The binder, a nanobody (VHH), covered a surface formed by the N-terminal strand, neighbouring helices and an acidic loop of its target, a DUF4325 domain-containing protein from Rhodobacterales. The target sequence may represent one domain of that protein.

Target sequence: MLTIDLSKLTRHKVTMLTGHPRGLEARTMYALDAIDGADETAVIVAPVELDTITPSFVQGFLAASLRHLGEENLRRKYDVSHLPSFLQEDFETGLQRLLLHLRAKNKVVH

Starting nanobody: QVQLQESGGGLVEAGGSLRLSCLGSGLTSSLEIAGWFRQAPGKEREFVASIRFIGGSTNYADSVKGRFTISRDNAKNTVYLQMSSLKPEDTAVYYCAGIGDRAPAVWGQGTQVTVSS

Modelled complex:
């Protein structure tokens, strides 16, 4: 079990994680593609100053994991249950937005 | 504190082979997963292969399965990528990454691999 400590992103200077490019940078910073392929789980923890994680950040951070693992395995691999409830809700909102995008693409493609 | 240094890159003809090395120094016992990534000019860095230190399980990108093998030598603190049946599309800077608990991944400086047709 690994811990992903978001304080390495915020550096105790920012209160919000936002933007698809920032989410992609975070994905590279923690090498999530290597974690997704490993027999390993990850607990996400946050510093006290972080008050918001936007859907665009979640998309950059986890869209590739959703495509590789699917919803069930993504939820089993990335444990957000130790986050404050408002950040758990932010992650859930972002994940639901990702799932809607996948459903819309599937309807168009047949 | 962990440092990674890649070596073994170079120019090779299509169909050829290369072996990349990733030498770890410092607190390498803090790492749990090692990986290889690559980045071609104008493209995003992409995953190639990973190995979990405990148990030794491996994973590969579909584009390299059957051609590349990741392995590791604990006594030398070194992770290898054996590349075979190389194609021009394998041309990239190859990076190794070390993944440990509570910290960002550690990345090496990269080594250039060029596959000529």
């Amino acid at each position: 079990m690994l811990t992903i400590d978001l304080s390495k992103l915020t550096r105790h200077k920012v209160t919000m994680l936002t933007g698809h490019p920032r989410g992609l940078e975070a994905r590279t910073m923690y090498a999530l593609d290597a974690i997704d392929g490993a027999d390993e789980t990850a607990v996400i923890v946050a510093p006290v100053e972080l008050d918001t994680i936007t859907p665009s950040f979640v998309q950059g951070f986890l869209a590739a994991s959703l495509r590789h693992l699917g919803e069930e395995n993504l939820r089993r691999k990335y444990d957000v249950s130790h986050l404050p409830s408002f950040l758990q809700e932010d992650f859930e909102t972002g994940l639901q937005r990702l799932l809607l995008h996948l459903r819309a693409k599937n309807k168009v493609v047949h | 504190q962990v440092q990674l240094q890649e070596s073994g890159g170079g120019l090779v003809e299509a169909g050829g082979s290369l072996r990349l090395s990733c030498l770890g120094s410092g607190l390498t016992s803090s790492l749990e997963i090692a990986g290889w990534f690559r980045q071609a000019p104008g493209k995003e860095r992409e995953f190639v292969a990973s190995i979990r230190f405990i148990g030794g399980s491996t994973n590969y990108a579909d584009s390299v399965k059957g051609r590349f093998t990741i392995s590791r030598d604990n006594a030398k603190n070194t992770v290898y990528l054996q590349m075979s049946s190389l194609k021009p599309e394998d041309t990239a800077v190859y990076y190794c990454a070390g993944i440990g608990d509570r910290a960002p991944a550690v990345w090496g400086q990269g080594t250039q691999v060029t596959v000529s047709s």

All structures and changes in binding came from computation, and none was measured. Residues were numbered sequentially along each chain, not by an antibody scheme. Every replacement was in the binder, and each variant was built from and compared with the reference, the best design up to that point.

## Variant 1

G100Q, in CDR3, had a positive predicted effect and was carried forward. Like the glycine, the glutamine only grazed target L2, so its own contacts did not explain the gain. Elsewhere, binder I99 reached target A34, and binder E32 was no longer close to the like charge of target E40, although binder R52 lost its hydrogen bond to the target D39 backbone.

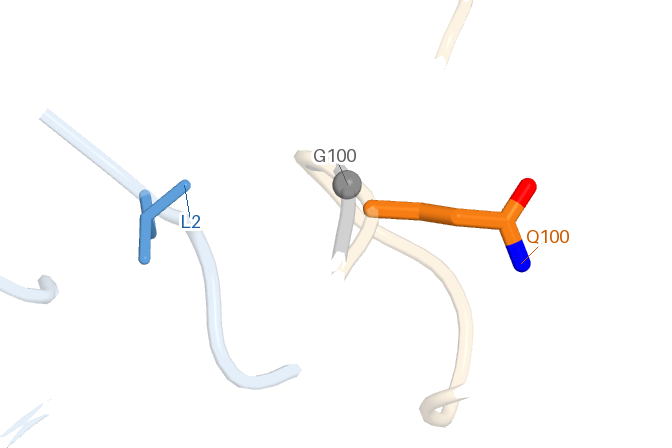
G100Q beside target L2, with the old side chain in gray, the new one in orange and target residues in blue. The close-ups each come from a single predicted structure, whose polar contacts are dashed; the text counts only contacts that most of the models share.

## Variant 2

The predicted effect of I33D+N59Q+D101Y+R102Y was strongly negative. In the reference, binder N59 rested against target G37 and binder R102 against target T3, while the other two positions made only light contact. The variant could not be placed reliably on the target. Aspartate at binder position 33 may have been repelled by target E40, but no replacement could be singled out.

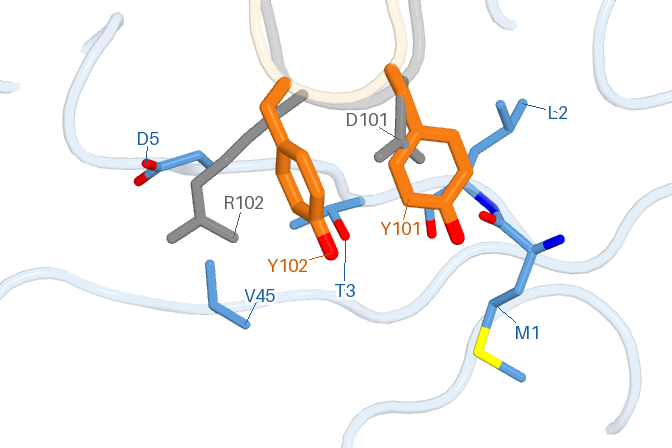
R102Y and D101Y laid onto the reference pose, near target M1, L2, T3, D5 and V45.

## Variant 3

D101P alone produced a large negative predicted effect. The aspartate had lightly brushed target M1, L2 and T3, whereas the proline made a main-chain hydrogen bond with T3. Binder I99 also gained contact with target L2. Binder E32 again lay near target E40, and repulsion between them may have contributed to the loss.

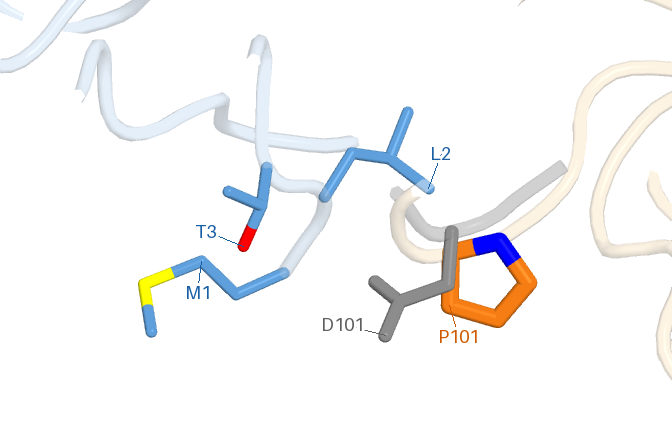
D101P beside target M1, L2 and T3.

## Variant 4

With D101S, the predicted effect was strongly negative. Serine likewise exchanged the aspartate's marginal contacts for a main-chain hydrogen bond with target T3. The contacts did not account for the loss, but this bond was evidently not enough to improve the design.

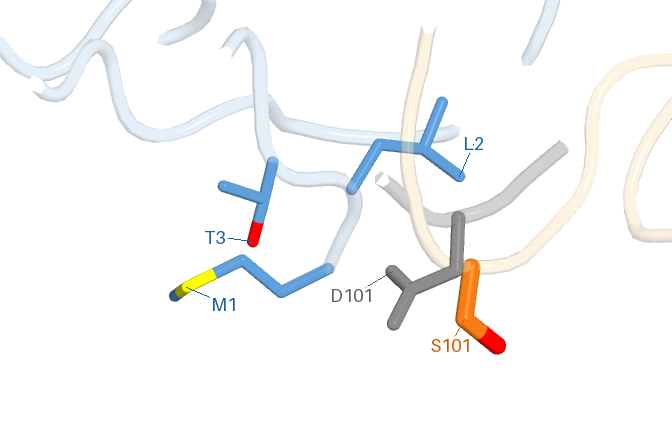
D101S with target M1, L2 and T3.

## Variant 5

I99S+D101L+R102I+P104K had a large negative predicted effect, and no dependable complex was obtained. In the reference, binder I99 lay against target A31, A34 and I35, and binder P104 against target K8 and M29. Serine would shrink a nonpolar contact and lysine would bring a positive charge near K8, though neither was separated from the two replacements facing the target strand.

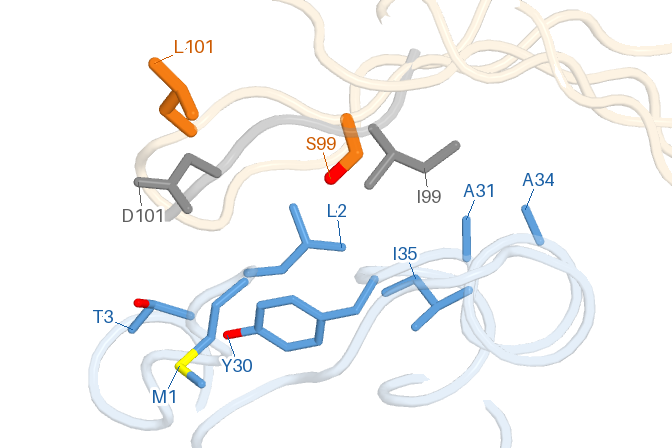
I99S and D101L laid onto the reference pose, near target M1, L2, T3, Y30, A31, A34 and I35.

## Variant 6

For R52L+D101Y+P104L the predicted effect was positive, and this variant became the reference. Binder L104 kept the proline's contacts with target K8 and M29 and extended to Y30, plausibly covering that partly nonpolar patch more fully. In CDR2, L52 gave up the salt bridge with target E40 and instead lay along A38, D39 and E40. Binder Y101 only skimmed target T3. Elsewhere, binder I33 gained contact with target A34, while binder I99 lost A31 and A34 and binder F37 lost A31. The gain could not be assigned to one replacement.

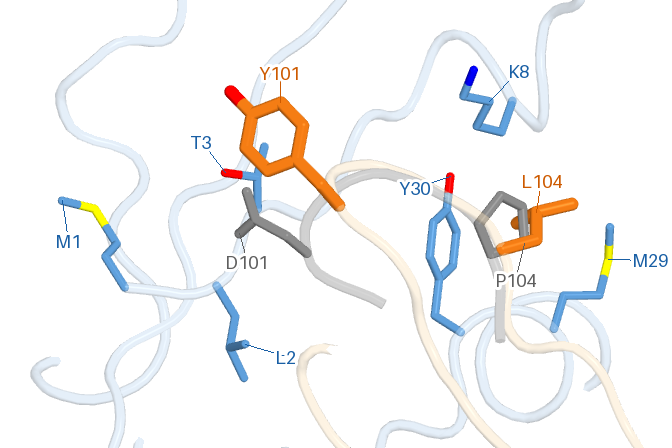
P104L and D101Y with target M1, L2, T3, K8, M29 and Y30.

## Variant 7

A strongly negative predicted effect followed S50P+S57F+A97G. Binder S50 had sat against target A34, whereas binder S57 and A97 had been at the fringes of target D39 and A31, respectively. The variant's placement was uncertain. Proline and glycine both alter backbone preferences and may have disturbed the nanobody's own strands.

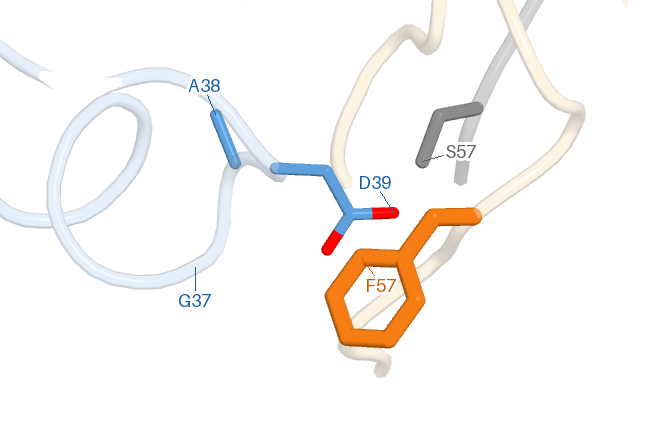
S57F laid onto the reference pose, near target G37, A38 and D39.

## Variant 8

L52K+I99V+Y101P+A103E gave a positive predicted effect and was adopted as the reference. Binder K52 retained contact with target A38 and E40, adding a salt bridge with E40 and a hydrogen bond to the D39 backbone. Binder E103 formed a salt bridge with target K8, which the alanine had scarcely reached. Binder V99 kept target I35 and added L2, while P101 made a main-chain hydrogen bond with target T3.

Charge pairing was a plausible contributor, although no replacement was isolated. Proline at position 101 had been strongly unfavorable in variant 3, suggesting that its effect depended on the surrounding sequence.

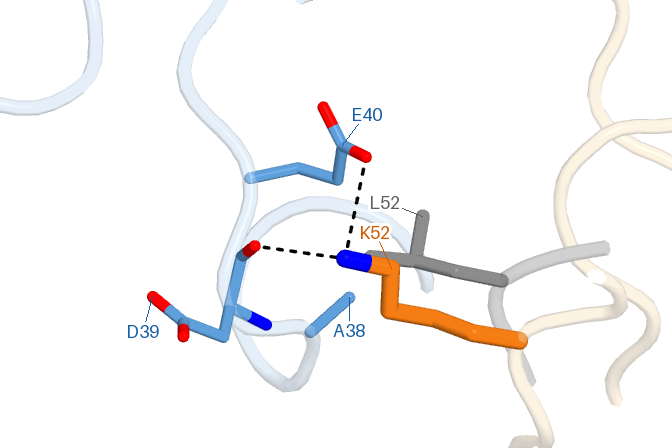
L52K beside target A38, D39 and E40.

## Variant 9

The predicted effect of N59L, in CDR2, was strongly negative. Both asparagine and leucine lay against target G37, so the contacts offered no explanation. A polar side chain may have been better suited to a site next to glycine, which presents mainly backbone.

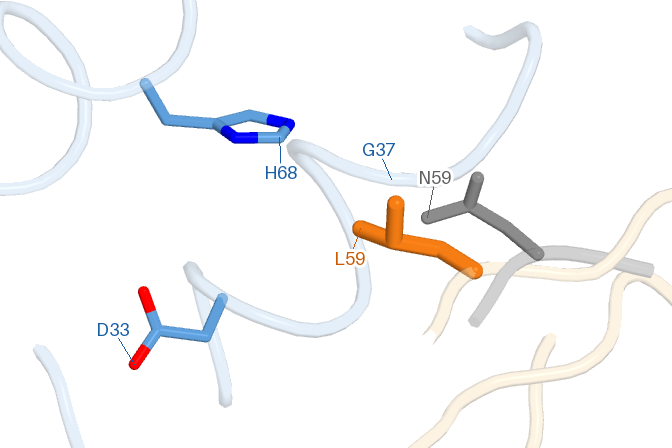
N59L with target D33, G37 and H68.

## Variant 10

K52Q+R102Y+L104I produced a large negative predicted effect, with no trustworthy binding geometry. In the reference, binder K52 paired with target E40, and binder R102 lay along target T3 and formed a salt bridge with D5. Both positive charges were removed, and the side chain facing target K8, M29 and Y30 was reshaped, so the cause remained unresolved.

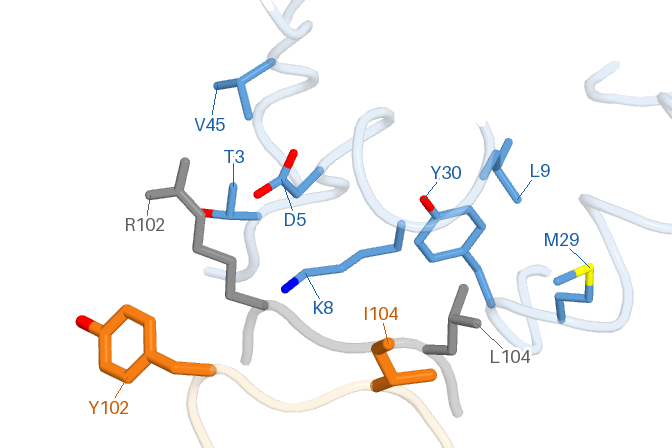
R102Y and L104I laid onto the reference pose, near target T3, D5, K8, M29 and Y30.

## Variant 11

For K52N the predicted effect was essentially neutral, and the reference was retained. The shorter, uncharged asparagine lost the salt bridge with target E40 and the hydrogen bond to the D39 backbone, remaining only loosely in touch with the loop. These interactions therefore appeared dispensable, perhaps because water competes well for exposed polar groups.

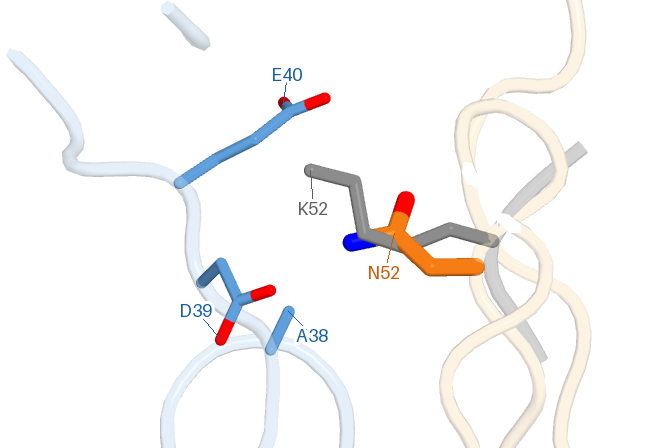
K52N beside target A38, D39 and E40.

## Variant 12

With K52R+P101G+L104P, the predicted effect was strongly negative. Binder R52 kept the salt bridge with target E40 but not the hydrogen bond to D39, and binder P104 touched target K8 and M29 but not Y30. Binder G101 preserved the main-chain bond with target T3, although glycine may have made CDR3 more flexible.

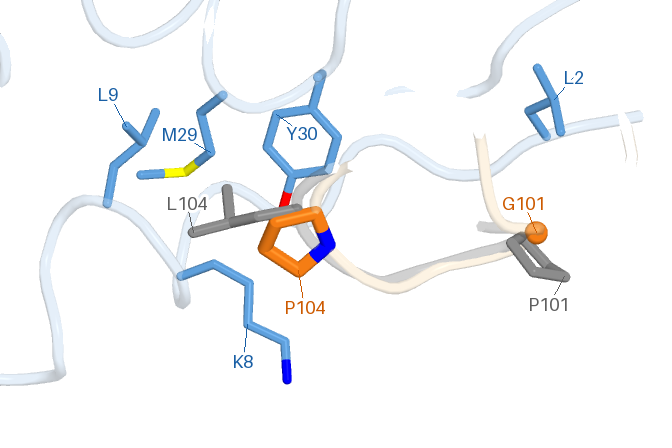
L104P and P101G with target L2, K8, L9, M29 and Y30.

## Variant 13

R102F had a negative predicted effect. Phenylalanine maintained contact with target T3 but lost the arginine's contact and salt bridge with D5. As this was the only replacement, it suggested that a long, positively charged side chain suited this part of the strand better than an aromatic ring.

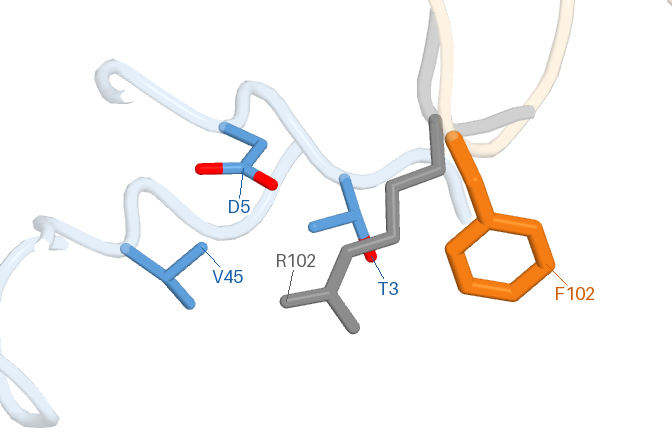
R102F beside target T3, D5 and V45.

## Variant 14

The predicted effect was negative for L104V. Valine touched the same target residues as leucine, K8, M29 and Y30, so no lost partner explained the result. Its shorter, beta-branched side chain may have fitted the patch less closely.

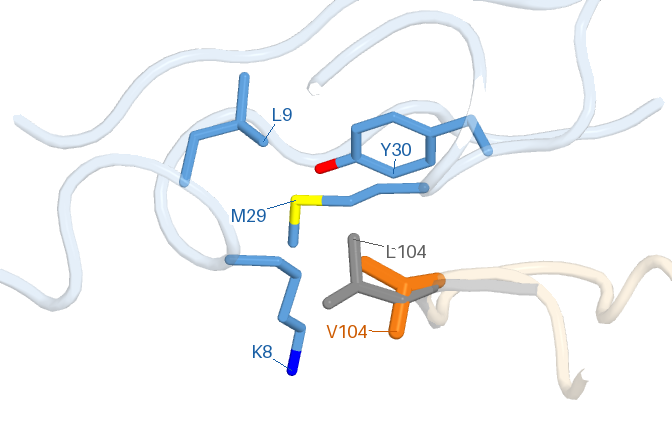
L104V with target K8, L9, M29 and Y30.

## Variant 15

K52R+P101S+L104P was about neutral in its predicted effect and was not carried forward. Binder R52 kept both the salt bridge with target E40 and the bond to the D39 backbone, while P104 lacked contact with target Y30. Binder S101 lay against target L2 and hydrogen-bonded to the T3 backbone. Binder R102 gained a main-chain bond with T3 but lost its salt bridge with target D5.

This sequence differed from variant 12 only at position 101, so serine was much preferable to glycine in this setting, possibly because it engaged the strand better.

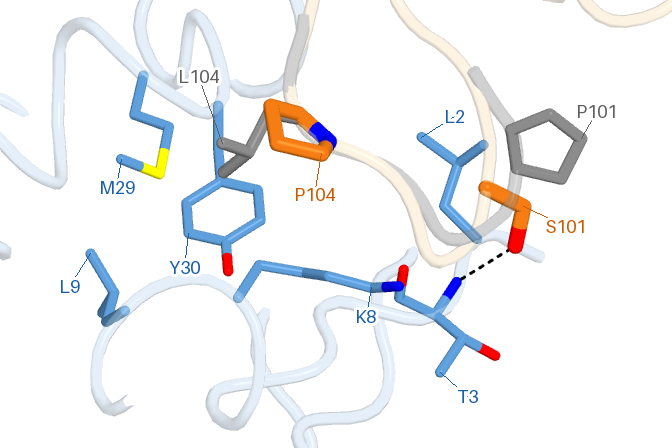
L104P and P101S with target L2, T3, K8, M29 and Y30.

## Variant 16

A large negative predicted effect accompanied P101A+R102F+L104I+A105P, and the complex could not be modelled with confidence. Binder A105 had made a main-chain hydrogen bond with target M29 and rested against Y30. Proline lacks an amide hydrogen and could have disrupted that arrangement. The variant also included R102F, already unfavorable alone.

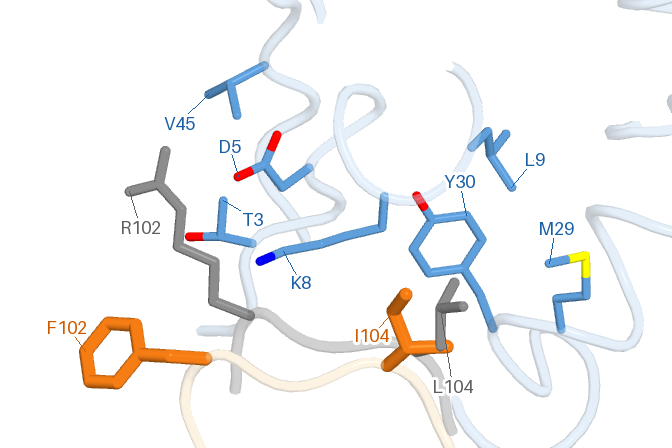
R102F and L104I laid onto the reference pose, near target T3, D5, K8, M29 and Y30.

## Variant 17

A105Q on its own had a strongly negative predicted effect. No reliable pose emerged, so the glutamine's contacts were unknown. The alanine's main-chain bond with target M29 and contact with Y30 implied a close approach, probably leaving little room for a longer side chain.

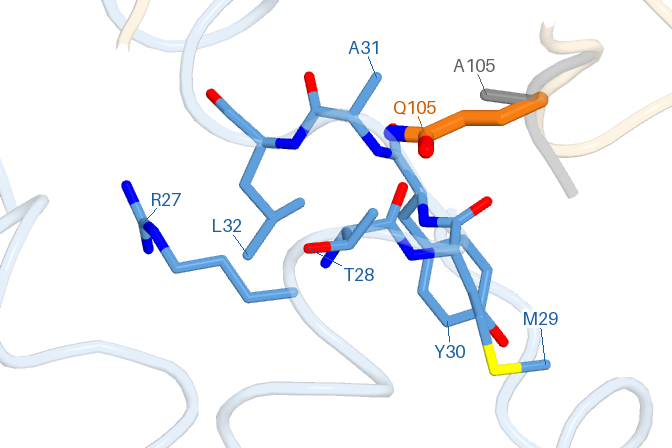
A105Q laid onto the reference pose, near target T28, M29, Y30 and A31.

## Variant 18

For N59R+V99A+R102Q, the predicted effect was strongly negative, and the binding mode was left undefined. The replacements put a long, charged side chain by target G37, shortened the one touching target L2 and I35, and removed the charge paired with target D5. Any of these could have contributed.

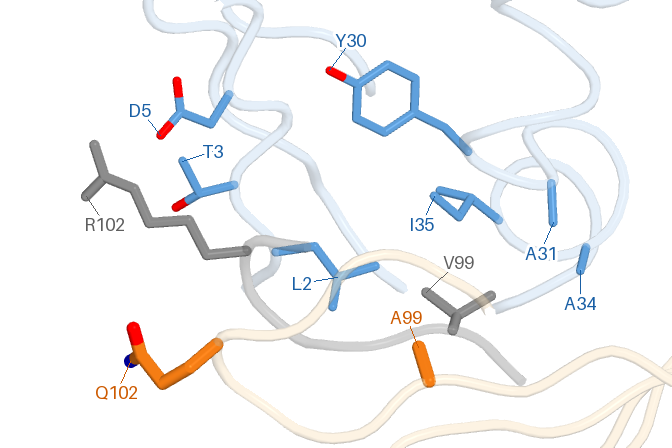
R102Q and V99A laid onto the reference pose, near target L2, T3, D5, A34 and I35.

## Variant 19

I33M+N59I+R102S gave a large negative predicted effect. In CDR1, M33 touched target A34 and A38 instead of I35 and A38, and binder E32 lost contact with target L2. Binder I59 still met target G37, but S102 lost the salt bridge with target D5 and made only faint contacts. The result agreed with the earlier single replacements at positions 59 and 102, without separating their contributions.

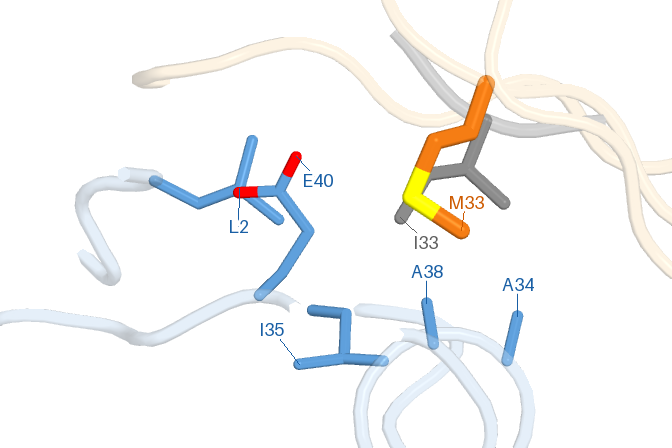
I33M with target L2, A34, I35, A38 and E40.

## Final design

The best design overall was variant 8, which differed from the start by R52K+I99V+G100Q+D101P+A103E+P104L. Its predicted binding was far better than that of the starting nanobody, and its interface was modelled with confidence.

Final sequence: QVQLQESGGGLVEAGGSLRLSCLGSGLTSSLEIAGWFRQAPGKEREFVASIKFIGGSTNYADSVKGRFTISRDNAKNTVYLQMSSLKPEDTAVYYCAGVQPRELAVWGQGTQVTVSS

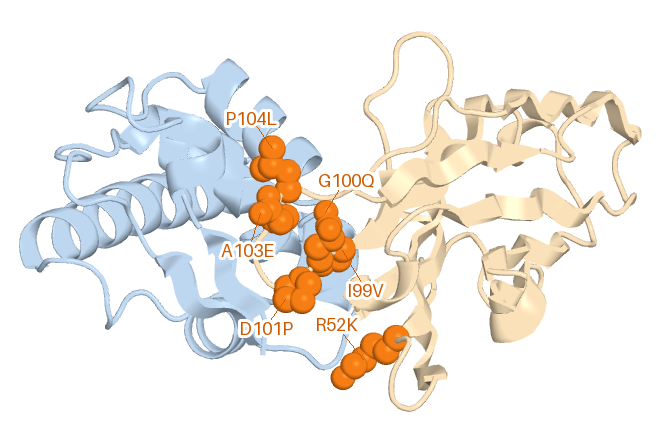
The whole final complex, with the target in pale blue, the binder in pale orange and side chains that differ from the start as orange spheres.

## What the predictions favored

CDR3 carried much of the modelled interface. The predictions favored a small alanine at binder position 105, close to target M29 and Y30, and leucine over valine at 104, against target K8, M29 and Y30. Arginine was preferred at 102, beside target T3 and D5, and glutamine over glycine at 100, for no clear reason. A branched nonpolar residue at 99, facing target L2 and I35, and glutamate at 103, paired with target K8, belonged to the best design but were never tested alone. Position 101 depended on context, and a main-chain bond with target T3 did not guarantee a gain.

Outside CDR3, asparagine was favored at binder position 59, against target G37, whereas position 52 tolerated the loss of its charge. Binder I33 covered target I35 and A38. The framework residues F37, F47 and W107, which were never varied, supplied aromatic contacts with target T28, A31, D33 and A34.

The predictions argued against glutamine or similar bulk at binder position 105, valine at 104, uncharged replacements at 102, glycine at 101 and aliphatic side chains at 59.